# Reshaping a nanobody against a Staphylococcus epidermidis DUF1433 protein

The target is a DUF1433 domain-containing protein from Staphylococcus epidermidis, possibly a single domain of it. The site spreads across several beta strands, their neighboring loops and part of a helix, mixing polar, charged and hydrophobic side chains.

Target sequence: MKRKSQKQNIMMNKKKITLFLKYNMKDFRGIKFTEHKRNQMGNFVFKGYVNDDKNKNFTATAYHDDDYQFEGTIGWSEGLSELEKVDLKSVSEIKKEEKNKKDEN

The binder is a 115-residue nanobody, whose framework carries three binding loops, CDR1 to CDR3.

Starting sequence: QVQLQESGGGLVQAGGSLRLSCAVSGITISKYQMYWYRQAPGKQRELVAIIISVRFTQYADSAKGRFTISRDNTKNTVYLQMDNLKPEDTAVYYCNALTYRGDYWGQGTQVTVSS

Predicted starting complex, target first:
Amino acid sequence: MKRKSQKQNIMMNKKKITLFLKYNMKDFRGIKFTEHKRNQMGNFVFKGYVNDDKNKNFTATAYHDDDYQFEGTIGWSEGLSELEKVDLKSVSEIKKEEKNKKDEN
Amino acid sequence: QVQLQESGGGLVQAGGSLRLSCAVSGITISKYQMYWYRQAPGKQRELVAIIISVRFTQYADSAKGRFTISRDNTKNTVYLQMDNLKPEDTAVYYCNALTYRGDYWGQGTQVTVSS
């Protein structure tokens, strides 16, 4: 029972990490996840890179205390940080803005 | 080349305080997830504290309310303030940077808490 929940959490957080990078970096063209683990505090830690370039890599953490909801706790390589937008937005902020645009037409 | 160097360990009586420092070169610490671990003799290395941004910190149950992780981005240095120390806190304390390519570790600093 809990095994399906963990698998669903991993998939859901990969989507949130993807959304976060897509919105907050310049020139996003794709993402690959290479690793995920749980750390000793029960968090999910994800590793990957964007734009088919391993120098544009990241680490992302979904906190156990936040019910494994990734919001933007991400480490940026130097290559990736060069593409970082000003005034980063959390996943919740991005989703709220997308919903507001939809309601306004 | 990434290098991490811990300092600030020592011998302290129970109830006392220590501040550990981790000076980092080769990466900008504000861009990475930074960790403090500890390892007592004969035990597995355990995660004590995490800092990812100024707003996101997390602590092991054994450290909550007594330890505070922080950083100074201008000095590229991570800190662990340890208050109300107990003999059970005796360990080598390690600073760690989590990166895509792997973890970088310091050499550790010994903390010894006498009763």
């Amino acid at each position: 029972m809990k095994r399906k929940s963990q698998k669903q959490n991993i998939m859901m957080n990969k989507k949130k990490i993807t959304l976060f990078l897509k919105y907050n970096m310049k020139d996003f063209r794709g993402i690959k996840f290479t690793e995920h683990k749980r750390n000793q505090m029960g968090n999910f830690v994800f590793k990957g890179y964007v734009n088919d370039d391993k120098n544009k890599n990241f680490t992302a953490t979904a906190y156990h205390d936040d019910d494994y909801q990734f919001e933007g706790t991400i480490g940026w390589s130097e290559g990736l940080s060069e593409l970082e937008k000003v005034d980063l937005k959390s996943v919740s902020e991005i989703k709220k803005e997308e919903k507001n645009k939809k309601d306004e037409n | 080349q990434v290098q991490l160097q811990e300092s600030g360990g020592g011998l302290v009586q129970a109830g006392g305080s220590l501040r550990l420092s981790c000076a980092v070169s080769g990466i900008t610490i504000s861009k990475y997830q930074m960790y403090w671990y500890r390892q007592a003799p004969g035990k597995q290395r355990e995660l004590v504290a995490i800092i990812i941004s100024v707003r996101f910190t997390q602590y092991a149950d054994s450290a909550k309310g007594r330890f505070t992780i922080s950083r100074d981005n201008t000095k590229n240095t991570v800190y662990l303030q340890m208050d109300n120390l107990k003999p059970e806190d005796t360990a080598v304390y390690y600073c760690n940077a989590l990166t895509y390519r792997g973890d970088y570790w310091g050499q550790g600093t010994q903390v010894t808490v006498s009763s």

Residues are numbered sequentially along each chain, not by an antibody scheme. Every structure and binding outcome here is computed, and none is measured.

At the start, CDR1 pairs its backbone with target Trp76, CDR2 lies against target Met41, Tyr63 and Thr73, and CDR3 covers the patch around target Lys47 and Tyr49. Each step changes the working design, meaning the best design so far, and its replacements carry forward only if predicted binding improves.

## Step 1: I52P/R101T

The predicted verdict on I52P/R101T is reduced binding. Binder Ile52 rests against target Thr61, Tyr63 and Thr73, whereas proline meets Thr73 and Ile74. Binder Arg101 hydrogen-bonds to target Asn55, but the shorter threonine only grazes target Lys47. The whole binder shifts, making some new contacts while losing a salt bridge to target Glu84 and a framework hydrogen bond to target Gln40. Proline may distort CDR2, though either replacement could be responsible.

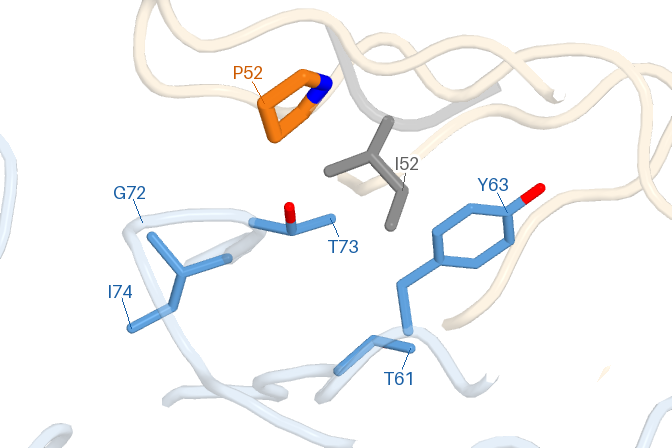
I52P near target Thr61, Tyr63, Thr73 and Ile74, with the old side chain gray, the new one orange and target residues blue. The close-ups each come from a single predicted structure, whose polar contacts are dashed; some don't hold up in repeat predictions, and the text doesn't count them.

## Step 2: L98Y

After L98Y, the binder is predicted to bind about as before. In CDR3, Leu98 touches target Thr59, and the larger tyrosine also reaches target Lys37, Val45 and Lys47. However, binder Tyr100 loses its own contact with that last residue, so gain and loss may cancel. Leucine stays.

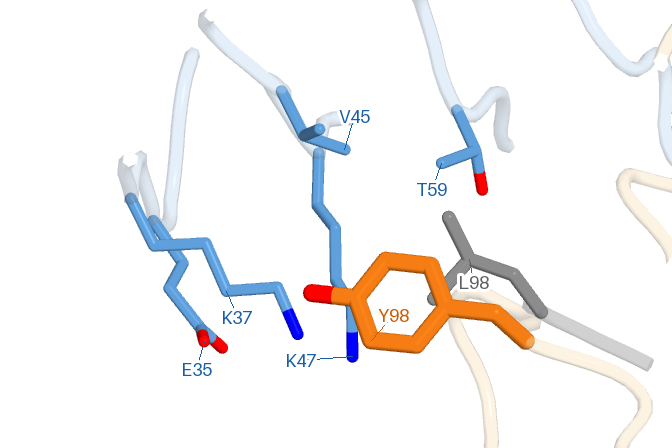
L98Y beside target Lys37, Val45, Lys47 and Thr59.

## Step 3: F56R

The F56R variant is predicted to bind more strongly. In CDR2, Phe56 lies against target Tyr63 and Thr73. Arginine keeps the Tyr63 contact, hydrogen-bonds to Thr73 and forms a salt bridge with target Asp66. Binder Gln58 also gains a hydrogen bond to target His64. Arginine probably suits this spot because it can lie along an aromatic ring while bringing positive charge to an acidic loop. F56R enters the working design.

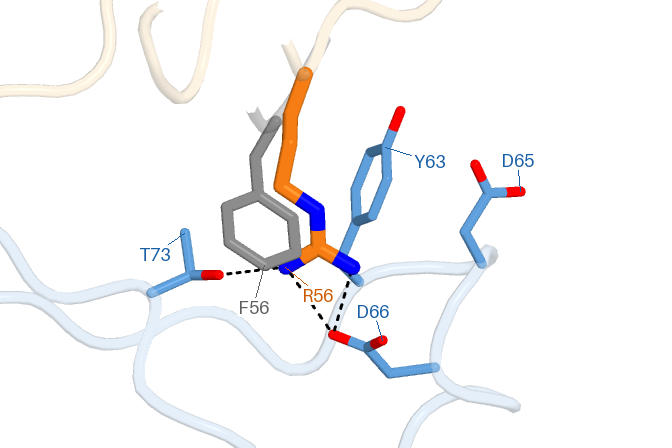
F56R among target Tyr63, Asp65, Asp66 and Thr73.

## Step 4: I52A/Y100W

With I52A/Y100W included, the binder is expected to outbind the working design. Alanine at binder position 52 nearly withdraws from target Tyr63 and Thr73, while its neighbor Ser53 gains a hydrogen bond to the backbone of target Ile74. The smaller side chain may let CDR2 settle differently, although contacts with target His64 and a hydrogen bond to target Tyr63 disappear.

In CDR3, tryptophan covers the same patch as tyrosine, extends to target Lys54 and hydrogen-bonds to target Thr34. This step alone cannot divide the credit, and both replacements carry forward.

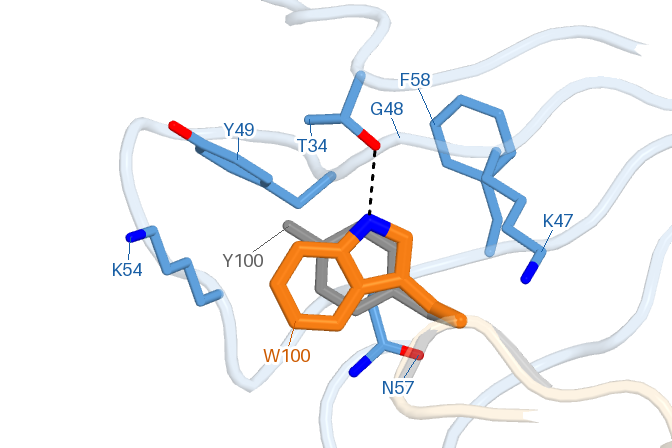
Y100W against target Thr34, Lys47, Tyr49, Lys54 and Asn57.

## Step 5: A52S/R56H

For A52S/R56H, the prediction is that it binds the target worse. Binder Ser52 makes fuller contact with target Thr73 than alanine does. Binder His56 stays against target Tyr63 but loses the salt bridge to target Asp66. Histidine is shorter than arginine and mostly uncharged, a plausible cause, although serine may contribute. Neither is kept.

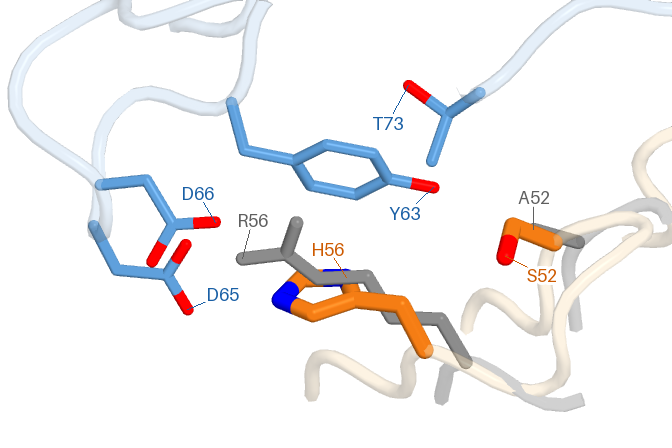
A52S/R56H near target Tyr63, Asp65, Asp66 and Thr73.

## Step 6: Y32D

The computed verdict on Y32D is greatly reduced binding. In CDR1, Tyr32 only brushes the target stretch from Gly75 to Glu78, yet with aspartate the binder has no reliable placement. Repulsion from target Glu78 is one possible reason, and loss of a ring that supports the loop is another. Tyrosine stays.

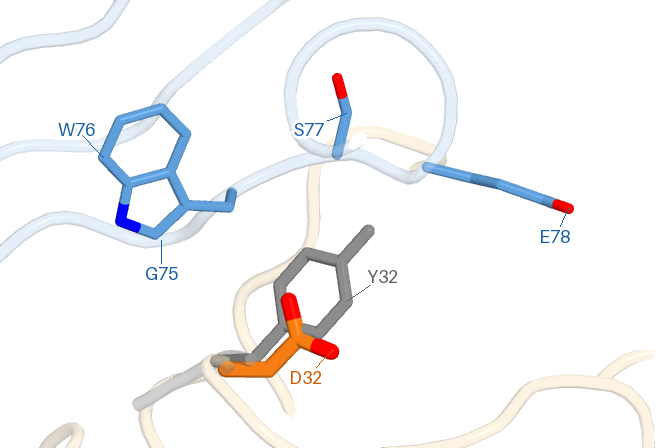
Y32D laid onto the earlier design's pose, beside target Gly75, Trp76, Ser77 and Glu78.

## Step 7: W100Y

After W100Y, the binder is expected to bind much as before. Restoring tyrosine gives up the hydrogen bond to target Thr34 and the contact with target Lys54 but preserves the rest of the patch, and binder Leu98 regains contact with target Thr59. Either ring seems adequate, which points to I52A as the main source of the gain in step 4. The working design keeps Trp100.

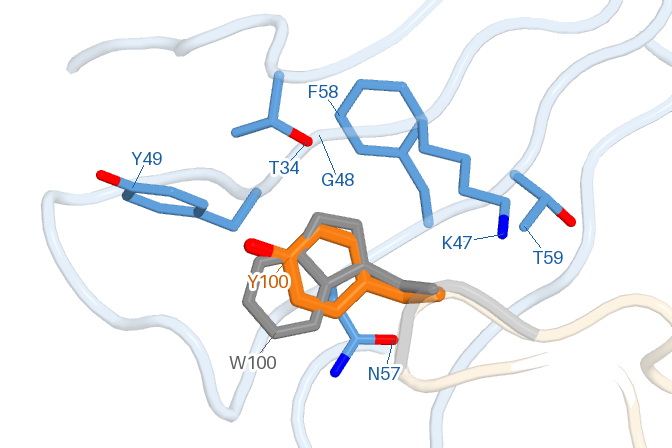
W100Y against target Thr34, Lys47, Gly48, Tyr49 and Asn57.

## Step 8: Q33S/Q58M/T99Y

The Q33S/Q58M/T99Y variant is predicted to bind far less strongly. Each original residue makes a hydrogen bond: binder Gln33 to target Thr61, binder Gln58 to target Asn43, and the backbone of binder Thr99 to target Lys47. Serine may be too short, methionine lacks glutamine's amide, and tyrosine may crowd its surroundings. No trustworthy complex emerges to separate these possibilities, and all are dropped.

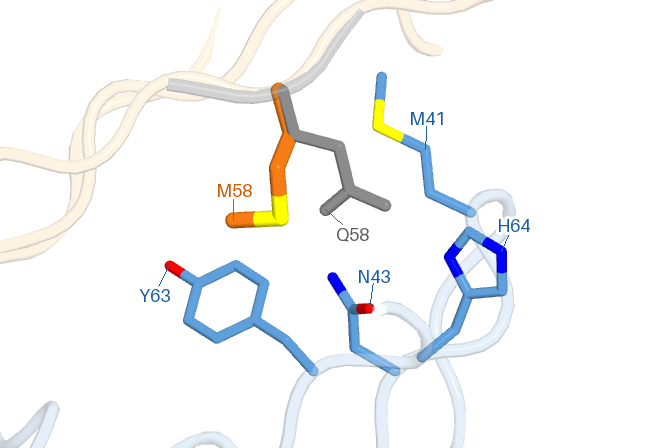
Q58M laid onto the earlier design's pose, near target Met41, Asn43, Tyr63 and His64.

## Step 9: A52K/S53F/Y59L

With A52K/S53F/Y59L included, the binder is expected to fall far below the working design. Before the change, binder Ala52 sits lightly by target Tyr63 and Thr73, binder Ser53 bonds to the backbone of target Ile74, and binder Tyr59 skims target Met41. The variant cannot be placed with confidence. Lysine and phenylalanine may overfill the space beside the target strand, and phenylalanine has no hydroxyl to offer. None is kept.

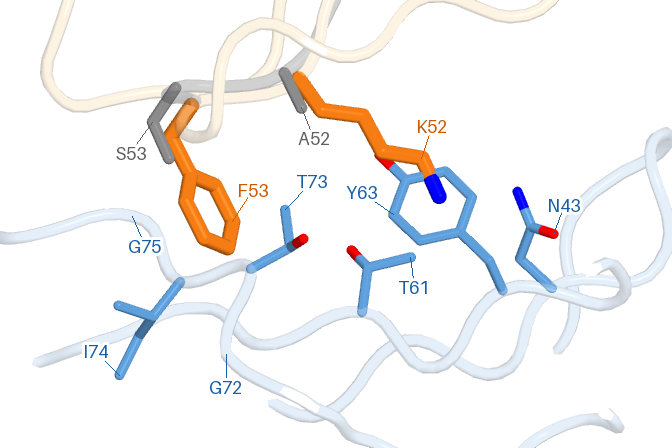
A52K/S53F laid onto the earlier design's pose, near target Thr61, Tyr63, Thr73 and Ile74.

## Step 10: Q58K/Y59F

For Q58K/Y59F, the prediction is much worse binding. Binder Gln58 fits against target Met41 and Tyr63 while hydrogen-bonding to target Asn43, and a charged lysine may be poorly accommodated there. Phenylalanine removes only a hydroxyl from binder Tyr59, at the fringe of the interface, but cannot be cleared of blame. The variant's binding geometry is uncertain, and the working design stands.

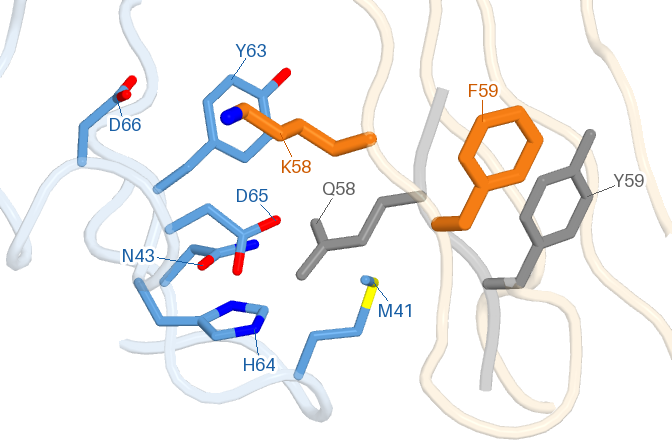
Q58K/Y59F near target Met41, Asn43, Tyr63 and His64.

## Step 11: K31T/S53D

The predicted verdict on K31T/S53D is essentially unchanged binding. Threonine at binder position 31 keeps the backbone pairing with target Trp76, but loses lysine's packing there and its salt bridge to target Glu84. Binder Asp53 trades the hydrogen bond to target Ile74 for contact with target Thr73. Gains elsewhere, including a salt bridge from binder Arg56 to target Asp65, may compensate. Neither replacement carries forward.

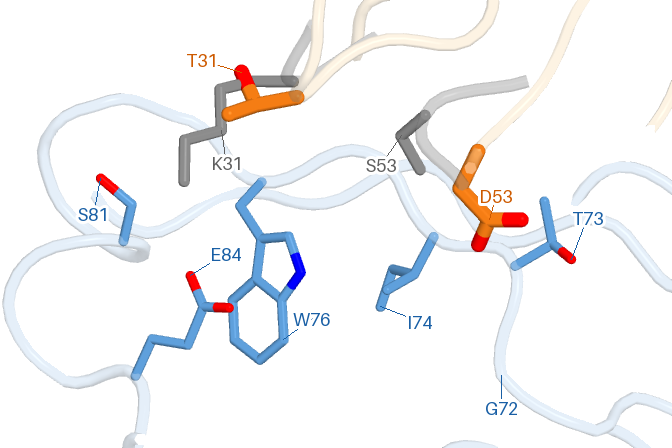
K31T/S53D beside target Thr73, Ile74, Trp76 and Glu84.

## Step 12: S53I/L98Y/T99E

After S53I/L98Y/T99E, the binder is predicted to bind far more loosely. No dependable arrangement is found, so any explanation is tentative. Isoleucine removes the hydroxyl from binder Ser53, the partner of target Ile74. The other replacements add bulk and charge where binder Leu98 and Thr99 meet target Lys47. L98Y alone is tolerated in step 2, so suspicion leans toward its companions or the combination. All are discarded.

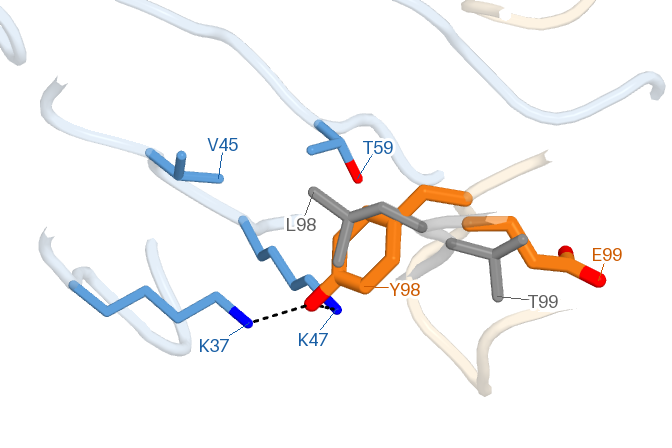
L98Y/T99E near target Lys37, Val45, Lys47 and Thr59.

## Step 13: K31H/D103E

The K31H/D103E variant is expected to bind less strongly. Binder His31 retains the backbone bond with target Trp76 but loses the packing there and the salt bridge to target Glu84. In CDR3, Asp103 hardly reaches target Lys47, while the longer glutamate pairs with target Lys37. That gain may not cover the loss of lysine, although step 11 absorbs a similar loss. Neither is kept.

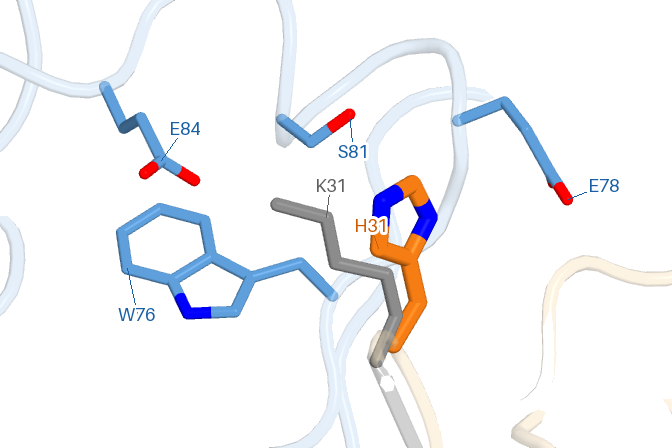
K31H beside target Trp76, Glu78, Ser81 and Glu84.

## Step 14: Y35K/R101K/D103P

With Y35K/R101K/D103P included, the binder is predicted to underperform the working design by a wide margin. Binder Tyr35 and Asp103 have only glancing target contacts, and binder Arg101 hydrogen-bonds to target Asn55. The variant yields no convincing complex. Proline could bend CDR3, or lysine at position 35 could disturb the binder's own packing. The set is dropped.

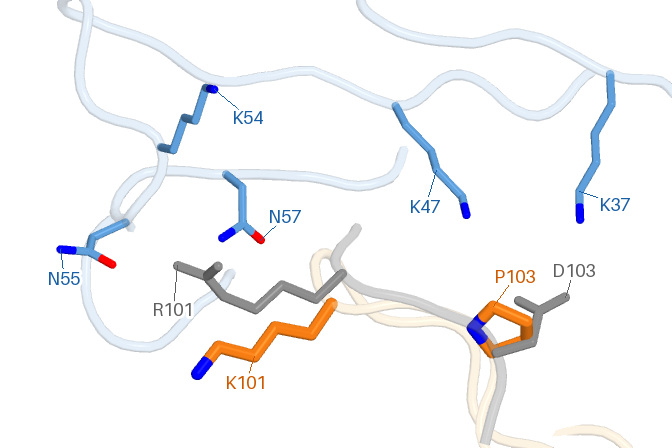
R101K/D103P laid onto the earlier design's pose, near target Lys37, Lys47 and Asn55.

## Step 15: Y35D/S53T/R55N

For Y35D/S53T/R55N, the prediction is that it binds the target better. Binder Thr53 preserves serine's hydrogen bond to the backbone of target Ile74. Binder position 35 loses its faint touch on target Asn39, and position 55 has no lasting target contact before or after.

The gains appear elsewhere: binder Arg56 adds a salt bridge to target Asp65, and binder Leu98 settles against target Val45 and Thr59. The effect may be indirect, and the contacts do not reveal which replacement causes it. All three join the working design.

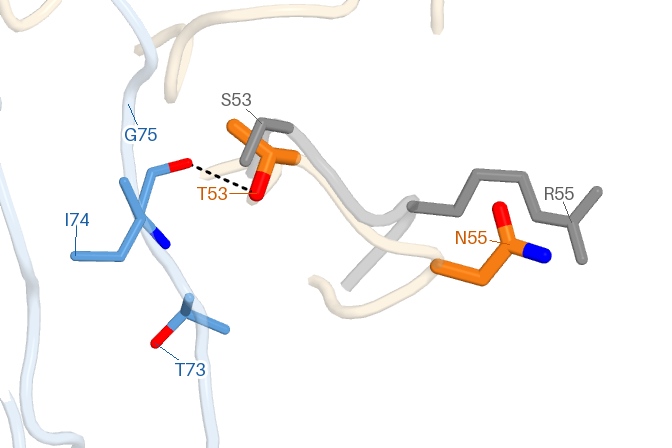
S53T/R55N with target Thr73, Ile74 and Gly75.

## Step 16: I50L/R56Y/L98K

The computed verdict on I50L/R56Y/L98K is sharply reduced binding. Tyrosine cannot reproduce the salt bridges from binder Arg56 to target Asp65 and Asp66. Lysine puts a charge where binder Leu98 meets target Val45, and leucine reshapes binder position 50, which rests on target Met41. Any of these could hurt, and the variant has no reliable pose to inspect. None is kept.

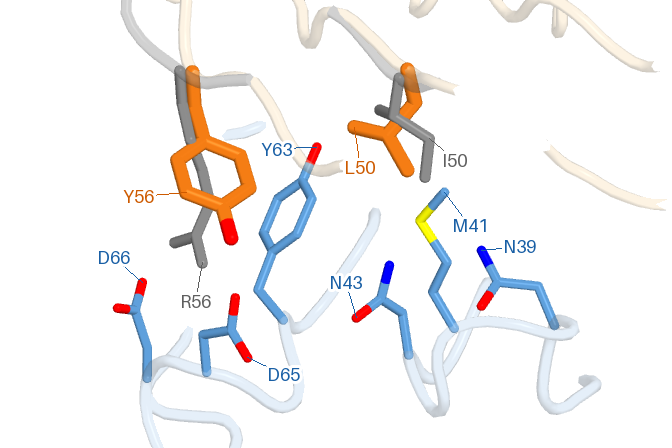
I50L/R56Y laid onto the earlier design's pose, near target Met41, Tyr63, Asp65 and Asp66.

## Step 17: Q33R

After Q33R, the binder is expected to bind much more loosely. In CDR1, Gln33 now hydrogen-bonds to target Thr61 and Tyr63, and with arginine the binder's placement becomes uncertain. A longer, charged side chain probably fits poorly where a neutral amide meets these hydroxyl-bearing residues. Glutamine stays.

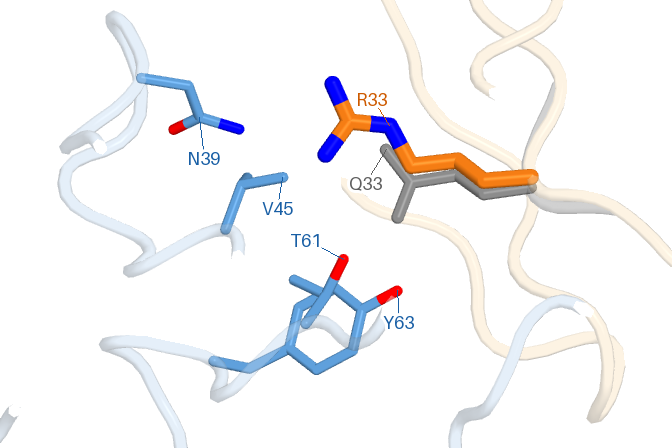
Q33R laid onto the earlier design's pose, among target Asn39, Val45, Thr61 and Tyr63.

## Step 18: Y59D/L98Y

The Y59D/L98Y variant is predicted to bind far less strongly. Binder Tyr98 adds contacts with target Lys37 and Lys47 but loses leucine's backbone hydrogen bond to target Thr59. Binder position 59 still only skims target Met41, and binder Trp100 gains a bond to the backbone of target Gly48. These contacts do not explain so large a drop. Step 2 makes Y59D the likelier cause, though the design has changed since then. Both are dropped.

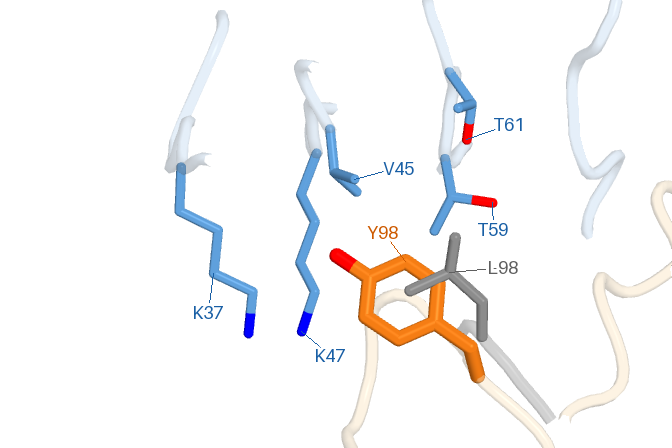
L98Y among target Lys37, Val45, Lys47, Thr59 and Thr61.

## Step 19: K31W/I50H/Y59F

With K31W/I50H/Y59F included, the binder is expected to underperform the working design. Binder Trp31 keeps the backbone pairing and leans on target Glu78, but cannot form lysine's salt bridge to target Glu84. Binder His50 retains target Met41 and adds a hydrogen bond to target Tyr63, while binder Phe59 remains peripheral. Elsewhere, binder Arg56 loses target Asp65 and binder Leu98 loses target Val45. The losses may outweigh the gains, and nothing carries forward.

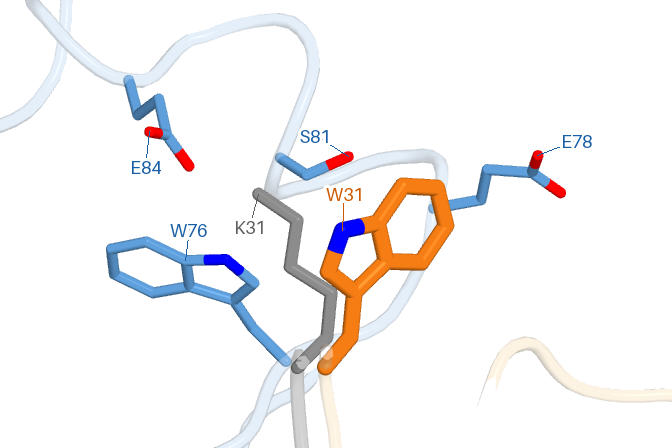
K31W beside target Trp76, Glu78, Ser81 and Glu84.

## The final design: Y35D/I52A/S53T/R55N/F56R/Y100W

The best design overall comes from step 15. It is predicted to bind far better than the start, and its interface is modelled with confidence.

Final sequence: QVQLQESGGGLVQAGGSLRLSCAVSGITISKYQMDWYRQAPGKQRELVAIIATVNRTQYADSAKGRFTISRDNTKNTVYLQMDNLKPEDTAVYYCNALTWRGDYWGQGTQVTVSS

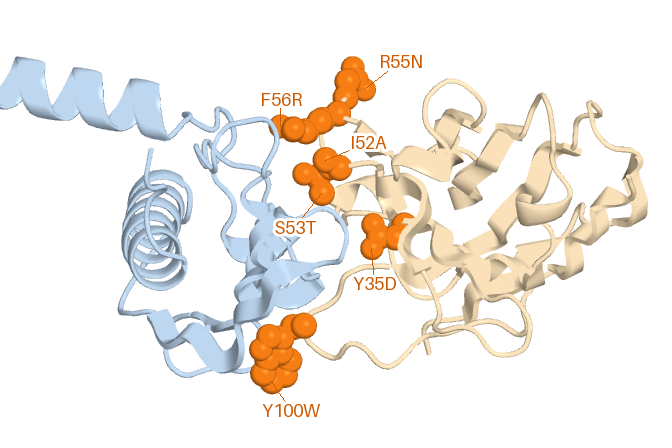
The whole final complex, with the target pale blue, the binder pale orange and the side chains that differ from the start as orange spheres.

## What this target wants from a binder

The clearest preferences lie in CDR2. The predictions favor arginine at binder position 56, lying along target Tyr63 and pairing with target Asp65 and Asp66. They also favor alanine over isoleucine at binder position 52, with serine or threonine at 53 bonding to the backbone of target Ile74.

Across the strands, they favor neutral amides: binder Gln33 for target Thr61 and Tyr63 and, less certainly, binder Gln58 for target Asn43. In CDR1, Tyr32 appears important and ends up hydrogen-bonded to target Glu78. Binder position 31 pairs its backbone with target Trp76 in every variant tried there, and lysine adds a salt bridge to target Glu84.

In CDR3, either tyrosine or tryptophan at position 100 covers the patch around target Tyr49, leucine suffices at binder position 98, and the backbone of binder Thr99 holds target Lys47. Binder Arg45, Leu47 and Ile50 complete the interface around target Gln40 and Met41, through backbone hydrogen bonds and hydrophobic packing.

The predictions disfavor aspartate at binder position 32 and arginine at 33. They also disfavor the tried combinations that remove binder Arg56, Gln58 or Tyr59, or put a bulky hydrophobic residue at 53, though individual blame there is uncertain. Extra contacts alone do not ensure better predicted binding, and a residue that scarcely meets the target is not necessarily safe to replace.